A histidine sits at the heart of the binding site on this target, an HD domain-containing protein. Its ring can both pack and hydrogen-bond, and it lies on a helical face where leucine, methionine and tryptophan side chains are bordered by charged ones. The binder is a 63-residue miniprotein that lays two helices across this face.

Target sequence: MNQKDRIELFKAMMNKANINEDFLDWLIQEGFFTAPASRKYHGNYEGGLFDHSYAVTETLVEITERMNLEWQLPRSPYVIGMFHDICKLDQYKKVIDVEGVQYMGKDEVEGEKYHYEYKESSLFPGHGDKSVLMLAAWIHLTEEEILCIRYHMGAYETNDWTYFDRAIRKYETVLWTHTADMVASKVNGI

Starting binder sequence: QDLLDEALDIDRRLYDVFEKLDEEDDDSGVDEETRKAAEESFSEAYTALLDVGDKIKEARKRQ

Co-folded model of the target and the binder:
């Protein structure tokens, strides 16, 4: 699946979320549809970030229907699922595995073996909180959306279960967002 | 509420198993039999979590 295909899937899924055209242009320019989701495992390939984000969104929608979850806004599972990992836009660089030749970033030669490394120029530490900050520049998030994105890794980032528990008790959807992220990493389900 | 507490308990067990299966730089040396058991545990925990979620959904209808 190429970048054009991923953009069309994004548009179809996010239709009812009223995504700003300038935001979509920014996502394309910054590599949302070409970035990996991780360095080694799930989505460690070109386009993996989108593929993971799409799968999380599908899973969260399925859970929403099964549990009759009441979101504050109908758009919320789509915004949360699609953008929870947006922090990864500037986290990795592509390194070509060719003897005597190395290519960095988006100008890589297709068909060659490559891997991903952490990018030293990343300016913001964090995962869930970084995603919230990046997304807030483009979307006026509700508290529920902020907490779902903030804690999509559970207490892992902060290792503070107290605040994760408080968020879940205020918004049950925080639990299900975290669940969807874990389940989507098993693309074919287990 | 008691159902939400149960769901949180299951979620923590699910997360623990998830970490074993999805660690990016882990070289734990876990053999295939142990990995398969962990995958089965993940599926069991997820099913249990969905079942509790169904109970929470039914409790909401009666409130």
């Amino acid at each position: 699946m190429n970048q054009k295909d991923r953009i069309e899937l994004f548009k179809a899924m996010m239709n009812k979320a009223n995504i700003n055209e300038d935001f979509l242009d920014w996502l394309i320019q910054e590599g949302f549809f070409t970035a990996p989701a991780s360095r080694k495992y799930h989505g460690n390939y070109e386009g993996g970030l989108f593929d993971h984000s799409y799968a999380v969104t599908e899973t969260l929608v399925e859970i929403t229907e099964r549990m009759n979850l009441e979101w504050q806004l109908p758009r919320s599972p789509y915004v949360i699922g699609m953008f929870h990992d947006i922090c990864k836009l500037d986290q990795y660089k592509k390194v070509i595995d060719v003897e005597g030749v190395q290519y960095m970033g988006k100008d890589e030669v297709e068909g060659e073996k490559y891997h991903y490394e952490y990018k030293e120029s990343s300016l913001f530490p964090g995962h869930g909180d970084k995603s919230v900050l990046m997304l807030a520049a483009w979307i006026h998030l509700t508290e529920e959306e902020i907490l779902c994105i903030r804690y999509h890794m559970g207490a892992y980032e902060t290792n503070d279960w107290t605040y994760f528990d408080r968020a879940i008790r205020k918004y049950e959807t925080v639990l299900w967002t975290h669940t969807a992220d874990m389940v989507a990493s098993k693309v074919n389900g287990i | 509420q008691d159902l939400l507490d149960e769901a949180l308990d299951i979620d923590r067990r699910l997360y623990d198993v998830f970490e074993k299966l999805d660690e990016e730089d882990d070289d734990s040396g876990v053999d295939e039999e142990t990995r398969k058991a962990a995958e089965e545990s993940f599926s069991e925990a997820y099913t249990a979590l969905l079942d509790v979620g169904d109970k929470i959904k039914e409790a909401r209808k009666r409130q």

All structures and binding effects described here are computed, not measured.

The binder's first helix runs past the target's Ile168, Trp161, Met182 and that histidine, His178. The second covers the target's Trp176, Thr179 and Val183 and reaches its Arg66 and Met67. Mutations are always in the binder, and each variant is built on and compared with the reference, the best design so far.

## Variant 1: R12K, L21N, E39K, Y46H

Together, R12K, L21N, E39K and Y46H compromise predicted affinity. In the reference, the binder's Arg12 lies against the target's Trp161, Leu21 against Lys186, and Tyr46 against Thr179 and Val183, while Glu39 has no regular partner. The variant cannot be placed reliably on the target. Reduced nonpolar surface at positions 21 and 46 may contribute, but no single mutation can be blamed.

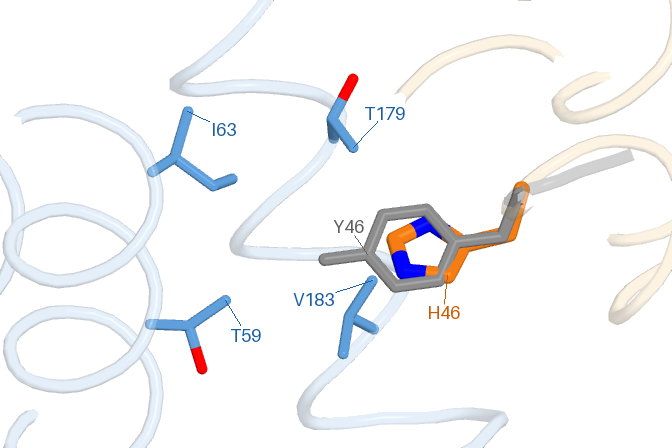
Y46H beside the target's Thr179 and Val183, with the old side chain in gray, the new one in orange and target residues in blue. In every panel, a dashed line is a polar contact in that particular model; the text goes by what most predictions agree on, which may be fewer bonds.

## Variant 2: L8P, F18Y, L21Y, D22P

With L8P, F18Y, L21Y and D22P in place, the binder is predicted to underperform the reference. All four positions touch the target from the first helix: Leu8 at Ile168, Phe18 at Met182 and Ser185, Leu21 at Lys186, and Asp22 through a hydrogen bond to His42. No dependable binding mode emerges. Proline lacks the amide hydrogen that helices rely on, so distortion is a plausible cause.

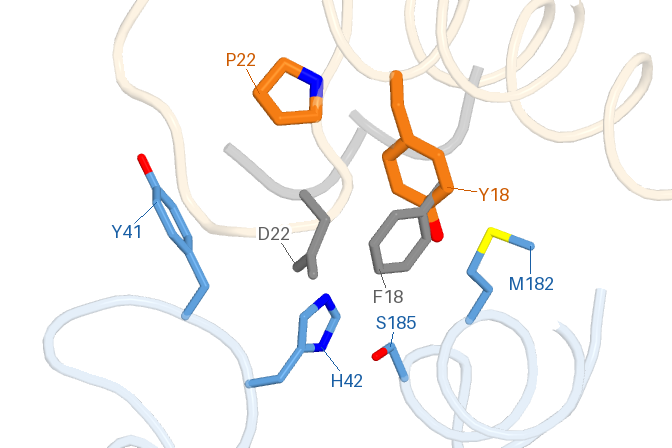
F18Y and D22P, overlaid on the earlier design's pose, with the target's Tyr41, His42, Met182 and Ser185.

## Variant 3: D11Q

Of the reference and the D11Q variant, the better predicted binder is the reference. The binder's Asp11 rests on the target's Leu175 and hydrogen-bonds to His178. Glutamine is longer and uncharged, and may fit differently in this background, but the variant's placement is too uncertain to tell.

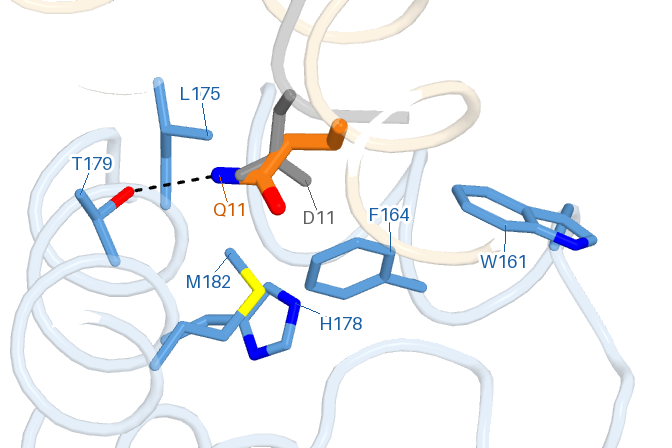
D11Q with the target's Leu175, His178 and Thr179.

## Variant 4: A7F

The A7F variant binds less strongly than the reference in the prediction. The binder's Ala7 only grazes the target's Leu175, and with phenylalanine there the complex is poorly defined. A light contact need not mean spare room, and the ring may crowd the helices apart.

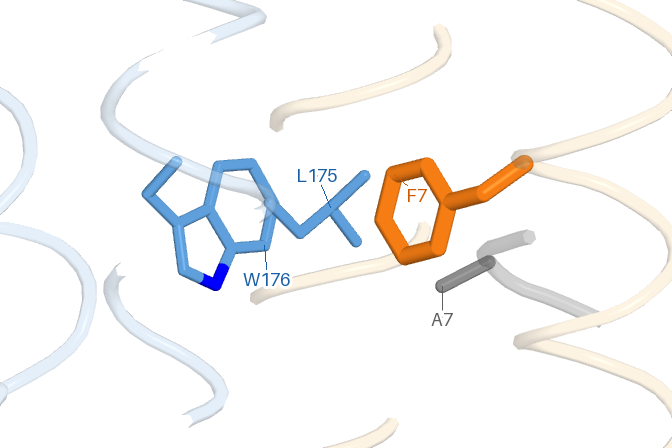
A7F beside the target's Leu175 and Trp176.

## Variant 5: R12W, Y15F, E19L, R60K

With R12W, Y15F, E19L and R60K, the binder is expected to bind about as tightly, and the reference stands. The packing partners persist: the binder's Trp12 meets the target's Trp161, Phe15 meets Tyr156, His178 and Met182, and Leu19 meets Tyr156. Lys60 keeps the salt bridge to the target's Glu172 but loses arginine's hydrogen bonds to the backbone of Met67 and Asn68. The changes may each be minor, or may cancel.

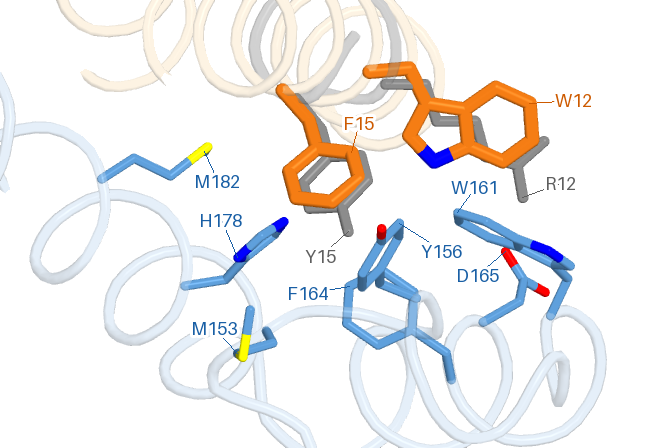
Y15F and R12W with the target's Tyr156, Trp161, His178 and Met182.

## Variant 6: Y46H

The Y46H mutation alone lowers predicted affinity, and leaves no clear binding mode. The binder's Tyr46 covers the target's Thr179 and Val183, both of which offer methyl groups. The smaller, more polar histidine probably covers them less well. This mutation could account for the setback in variant 1, though its companions there are not cleared.

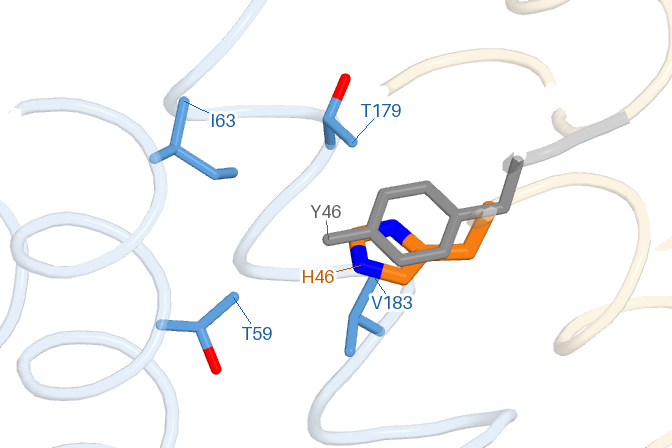
Y46H with the target's Thr59, Ile63, Thr179 and Val183.

## Variant 7: G53W

Carrying G53W, the binder falls behind the reference in predicted binding. The binder's Gly53 just brushes the target's Met67 and Trp176, and the variant finds no convincing position. The absence of a side chain may let the second helix sit close, which an indole ring would obstruct.

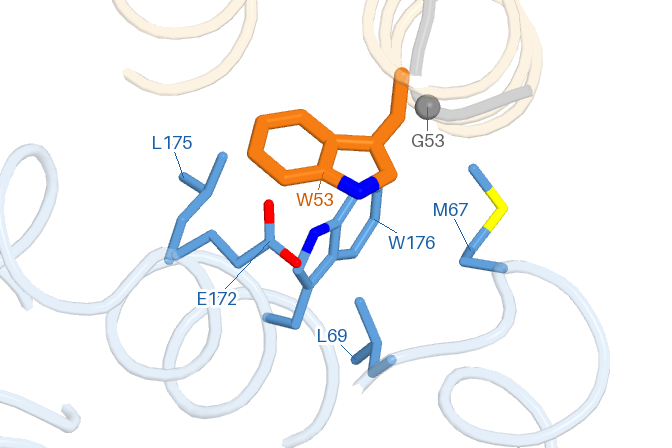
G53W among the target's Met67, Leu69, Glu172 and Trp176.

## Variant 8: E19D, E24Q, E39W, L50F

Between the reference and the variant with E19D, E24Q, E39W and L50F, the prediction favors the reference. There, the binder's Glu19 touches the target's Tyr156, Glu24 packs against Tyr41 with a backbone hydrogen bond, and Leu50 lies on Arg66 and Met67. Glu39 has no consistent contact. The variant's geometry is unresolved, so crowding by Phe50 is only one possible explanation.

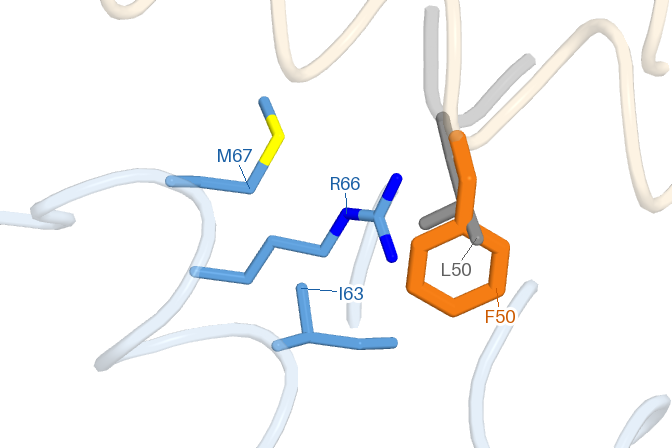
L50F beside the target's Ile63, Arg66 and Met67.

## Variant 9: R12Y

The R12Y variant is computed to bind less strongly than the reference. The binder's Arg12 lies against the target's Trp161, a pairing that can offer cation–π attraction, and tyrosine yields no trustworthy model. Yet tryptophan is tolerated here within variant 5, so neither bulk nor lost charge is a complete explanation.

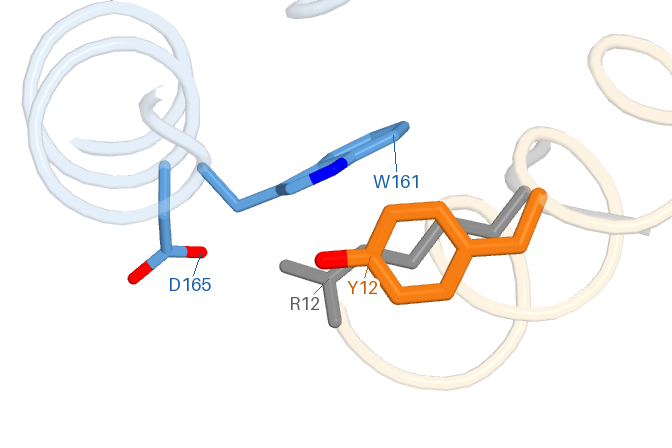
R12Y with the target's Trp161 and Asp165.

## Variant 10: E19V

With E19V, the binder is expected to bind more tightly, and this variant becomes the reference. Unlike Glu19, the shorter Val19 makes no lasting contact with the target's Tyr156. Elsewhere, the binder's Glu39 comes to rest on the target's Lys186, and Asp11 loses its hydrogen bond to His178. These contacts do not readily explain the gain.

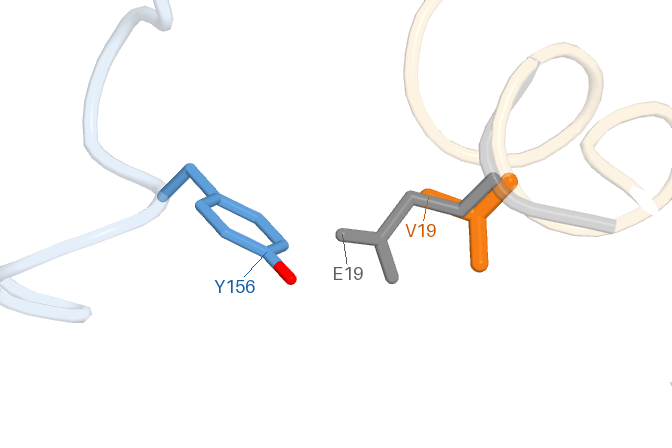
E19V near the target's Tyr156.

## Variant 11: D25E

The D25E mutation leaves predicted affinity about the same and is not kept. The binder's Asp25 has no regular partner, whereas glutamate, one methylene longer, forms a salt bridge with the target's Lys186. The binder's Phe18 also meets that lysine as Glu39 leaves it, and Asp11 regains its bond to His178. An exposed ion pair competes with water, which may be why it adds so little.

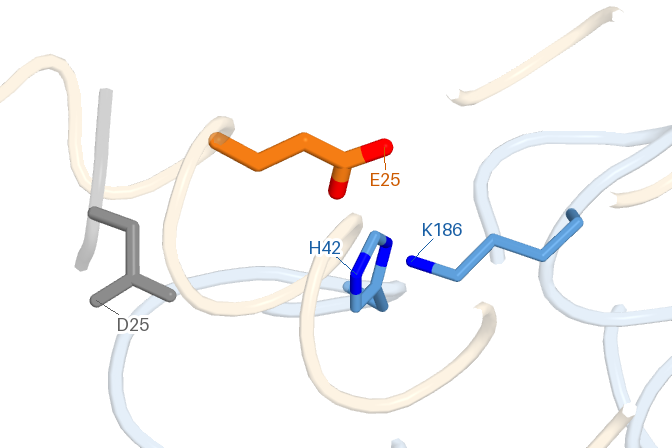
D25E with the target's His42 and Lys186, the old binder overlaid on the new pose.

## Variant 12: A7V, L8I, L14I, G53A

With A7V, L8I, L14I and G53A in place, the binder is predicted to underperform the reference by a wide margin. The binder's Leu8 and Leu14 normally rest on the target's Ile168 and Met182, while Ala7 skims Leu175 and Gly53 skims Met67 and Trp176. The variant has no well-defined fit. Added bulk at positions 7 and 53 may be responsible, as may three new β-branched residues in one helix.

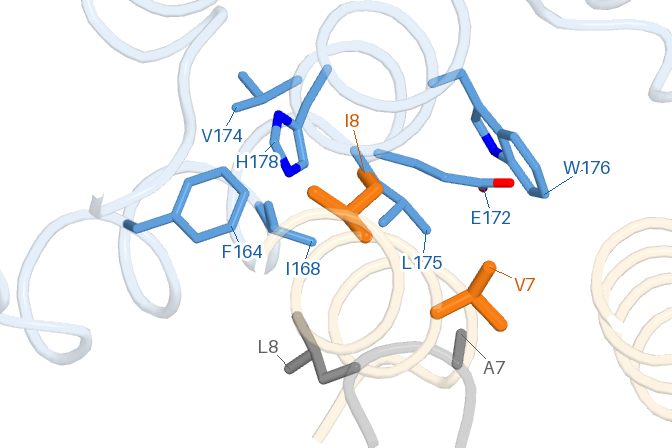
L8I and A7V, overlaid on the earlier design's pose, with the target's Ile168, Leu175 and Trp176.

## Variant 13: L8I

Of the reference and the L8I variant, the far better predicted binder is the variant, which becomes the new reference. The binder's Ile8 still lies on the target's Ile168. One helical turn away, the binder's Asp11 now packs against His178 and hydrogen-bonds to both it and Thr179. Contacts lapse between the binder's Leu4, Glu39 and Leu50 and the target's Arg169, Lys186 and Met67, respectively.

Isoleucine branches closer to the backbone than leucine, and this shape may seat the helix better. The loss in variant 12 thus appears to stem from the other mutations or their combination with L8I.

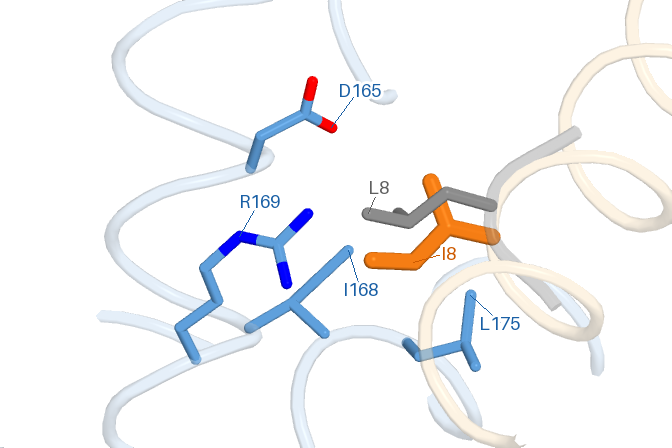
L8I with the target's Asp165, Ile168, Arg169 and Leu175.

## Variant 14: L4Q, R12V, D27R, Y46F

The variant with L4Q, R12V, D27R and Y46F is modelled as binding far less strongly than the reference. In that reference, the binder's Leu4 touches the target's Ile168, Arg12 lies on Trp161 and forms a salt bridge with Asp165, and Tyr46 covers Thr179 and Val183. Asp27, in the binder's loop, has no fixed partner. Valine cannot supply the salt bridge and glutamine is a polar substitute for leucine, but without a credible model the cause stays open.

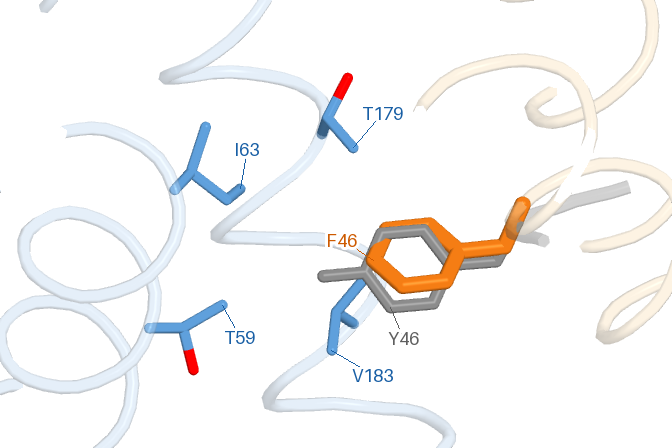
Y46F with the target's Thr59, Ile63, Thr179 and Val183.

## Variant 15: D11Q, D22N, D25E, D26E

With D11Q, D22N, D25E and D26E, the binder is expected to bind more tightly, and all four are carried forward. The binder's Gln11 keeps aspartate's packing against the target's His178 and its hydrogen bond to Thr179, but trades the bond to His178 for one to the backbone of Leu175. Unlike a carboxylate, its amide can donate to a backbone carbonyl.

The binder's Asn22 hydrogen-bonds to the target's Lys186 in place of a salt bridge. Glu25 and Glu26 reach farther than the aspartates, which only grazed the target's loop: Glu25 bonds to His42 and pairs with Lys186, and Glu26 lies on Tyr41. The binder's Leu4 shifts from Ile168 to Arg169, Leu49 gains Leu175, Leu50 regains Met67, and Arg12 lets go of Asp165.

Tested alone on earlier references, D11Q weakens predicted binding and D25E is neutral, so context seems to matter and no one mutation earns the credit.

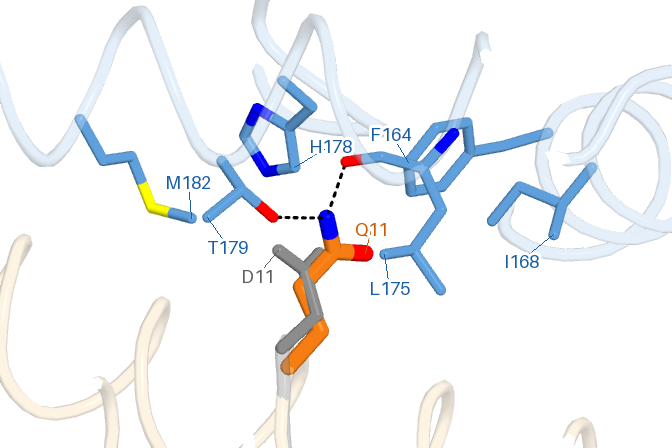
D11Q with the target's Leu175, His178, Thr179 and Met182.

## Variant 16: Y15H

The Y15H mutation roughly preserves predicted affinity, and the reference is unchanged. The binder's Tyr15 packs against the target's Trp161, His178 and Met182. Histidine keeps Trp161, adds Tyr156 and hydrogen-bonds to His178, but gives up Met182. Polar bonding may compensate for lost nonpolar contact.

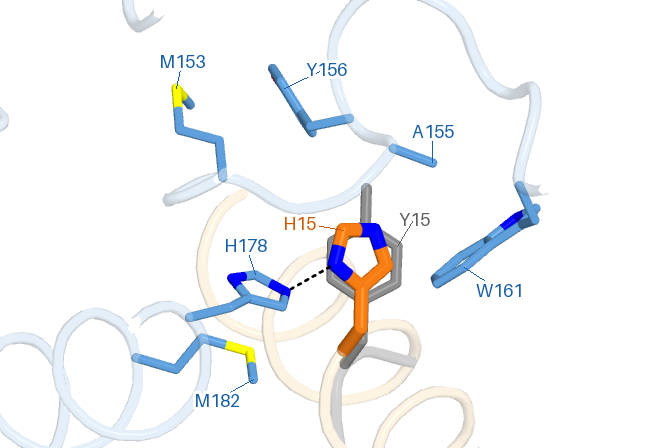
Y15H among the target's Tyr156, Trp161, His178 and Met182.

## Variant 17: A7S

With A7S in place, the binder falls far short of the reference in the prediction, and its position on the target becomes uncertain. The binder's Ala7 makes only glancing contact with the target's Leu175. Serine puts a hydroxyl beside that nonpolar side chain and favors a helix less. Taken with A7F, this suggests a position that needs to be both small and nonpolar.

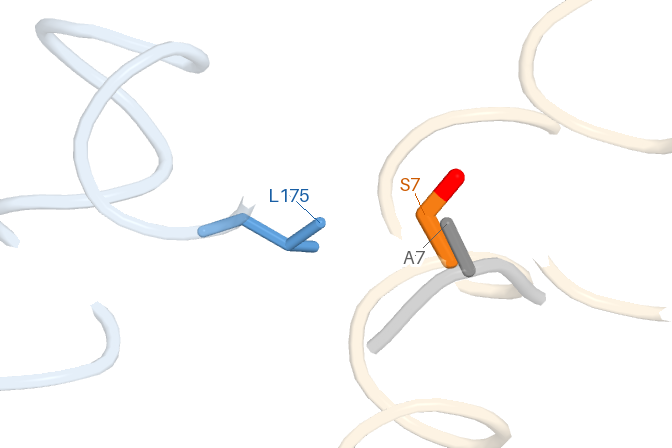
A7S beside the target's Leu175.

## Variant 18: K57V

Of the reference and the K57V variant, the reference is predicted to bind better. The binder's Lys57 stretches along the target's Met67 and Asn68 and hydrogen-bonds to the backbone of Arg66. Valine retains only Met67, and the binder's Arg60 loses its bond to the backbone of Asn68. Lysine's length and amine both seem useful here.

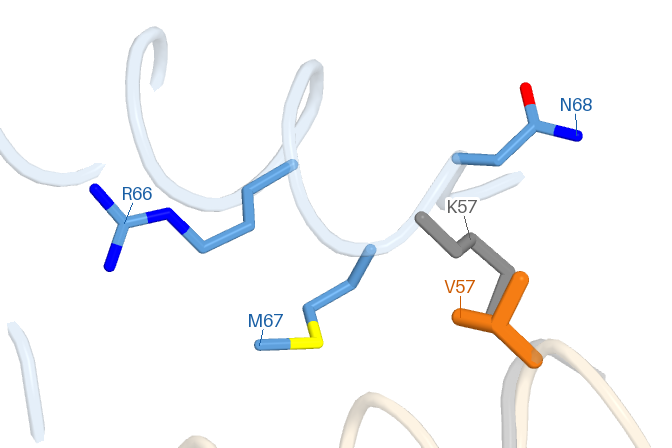
K57V with the target's Arg66, Met67 and Asn68.

## The resulting design

The best design is variant 15, which carries L8I, D11Q, E19V, D22N, D25E and D26E. It is predicted to bind far better than the starting binder, with a confidently modelled interface.

Final binder sequence: QDLLDEAIDIQRRLYDVFVKLNEEEEDSGVDEETRKAAEESFSEAYTALLDVGDKIKEARKRQ

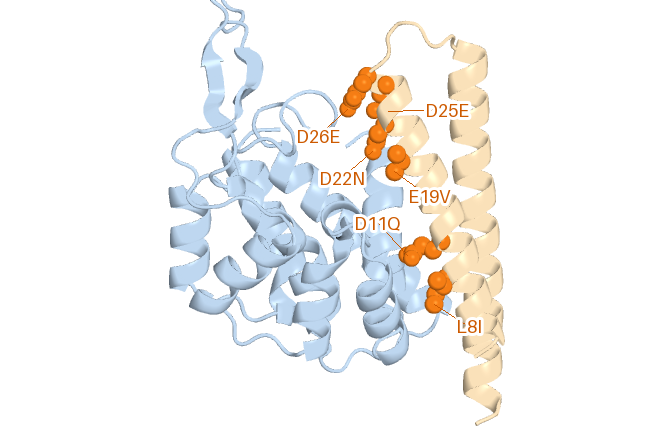
The final complex, with the target in pale blue, the binder in pale orange and side chains that differ from the start as orange spheres.

## What the target wants

The predictions favor a closely fitted nonpolar core. On the binder, that means isoleucine at position 8 against the target's Ile168, and tyrosine rather than histidine at 46 over Thr179 and Val183. The binder's Leu14, Phe18 and Phe42 surround the target's Met182, and Leu49 covers Trp176, though none is tested singly. Position 15 accepts tyrosine or histidine, and valine is preferred to glutamate at 19.

Polar side chains complete the fit. Binder position 11 hydrogen-bonds around the target's His178 and Thr179, with glutamine favored only in the final combination. At one edge, the binder's Asn22, Glu25 and Glu26 engage the target's Lys186, His42 and Tyr41. At the other, long basic side chains at 57 and 60 reach the target's backbone from Arg66 to Asn68, with Arg60 also pairing with Glu172.

The predictions argue against bulky rings at binder positions 7 and 53, serine at 7, tyrosine at 12, valine at 57 and, less certainly, proline in the first helix.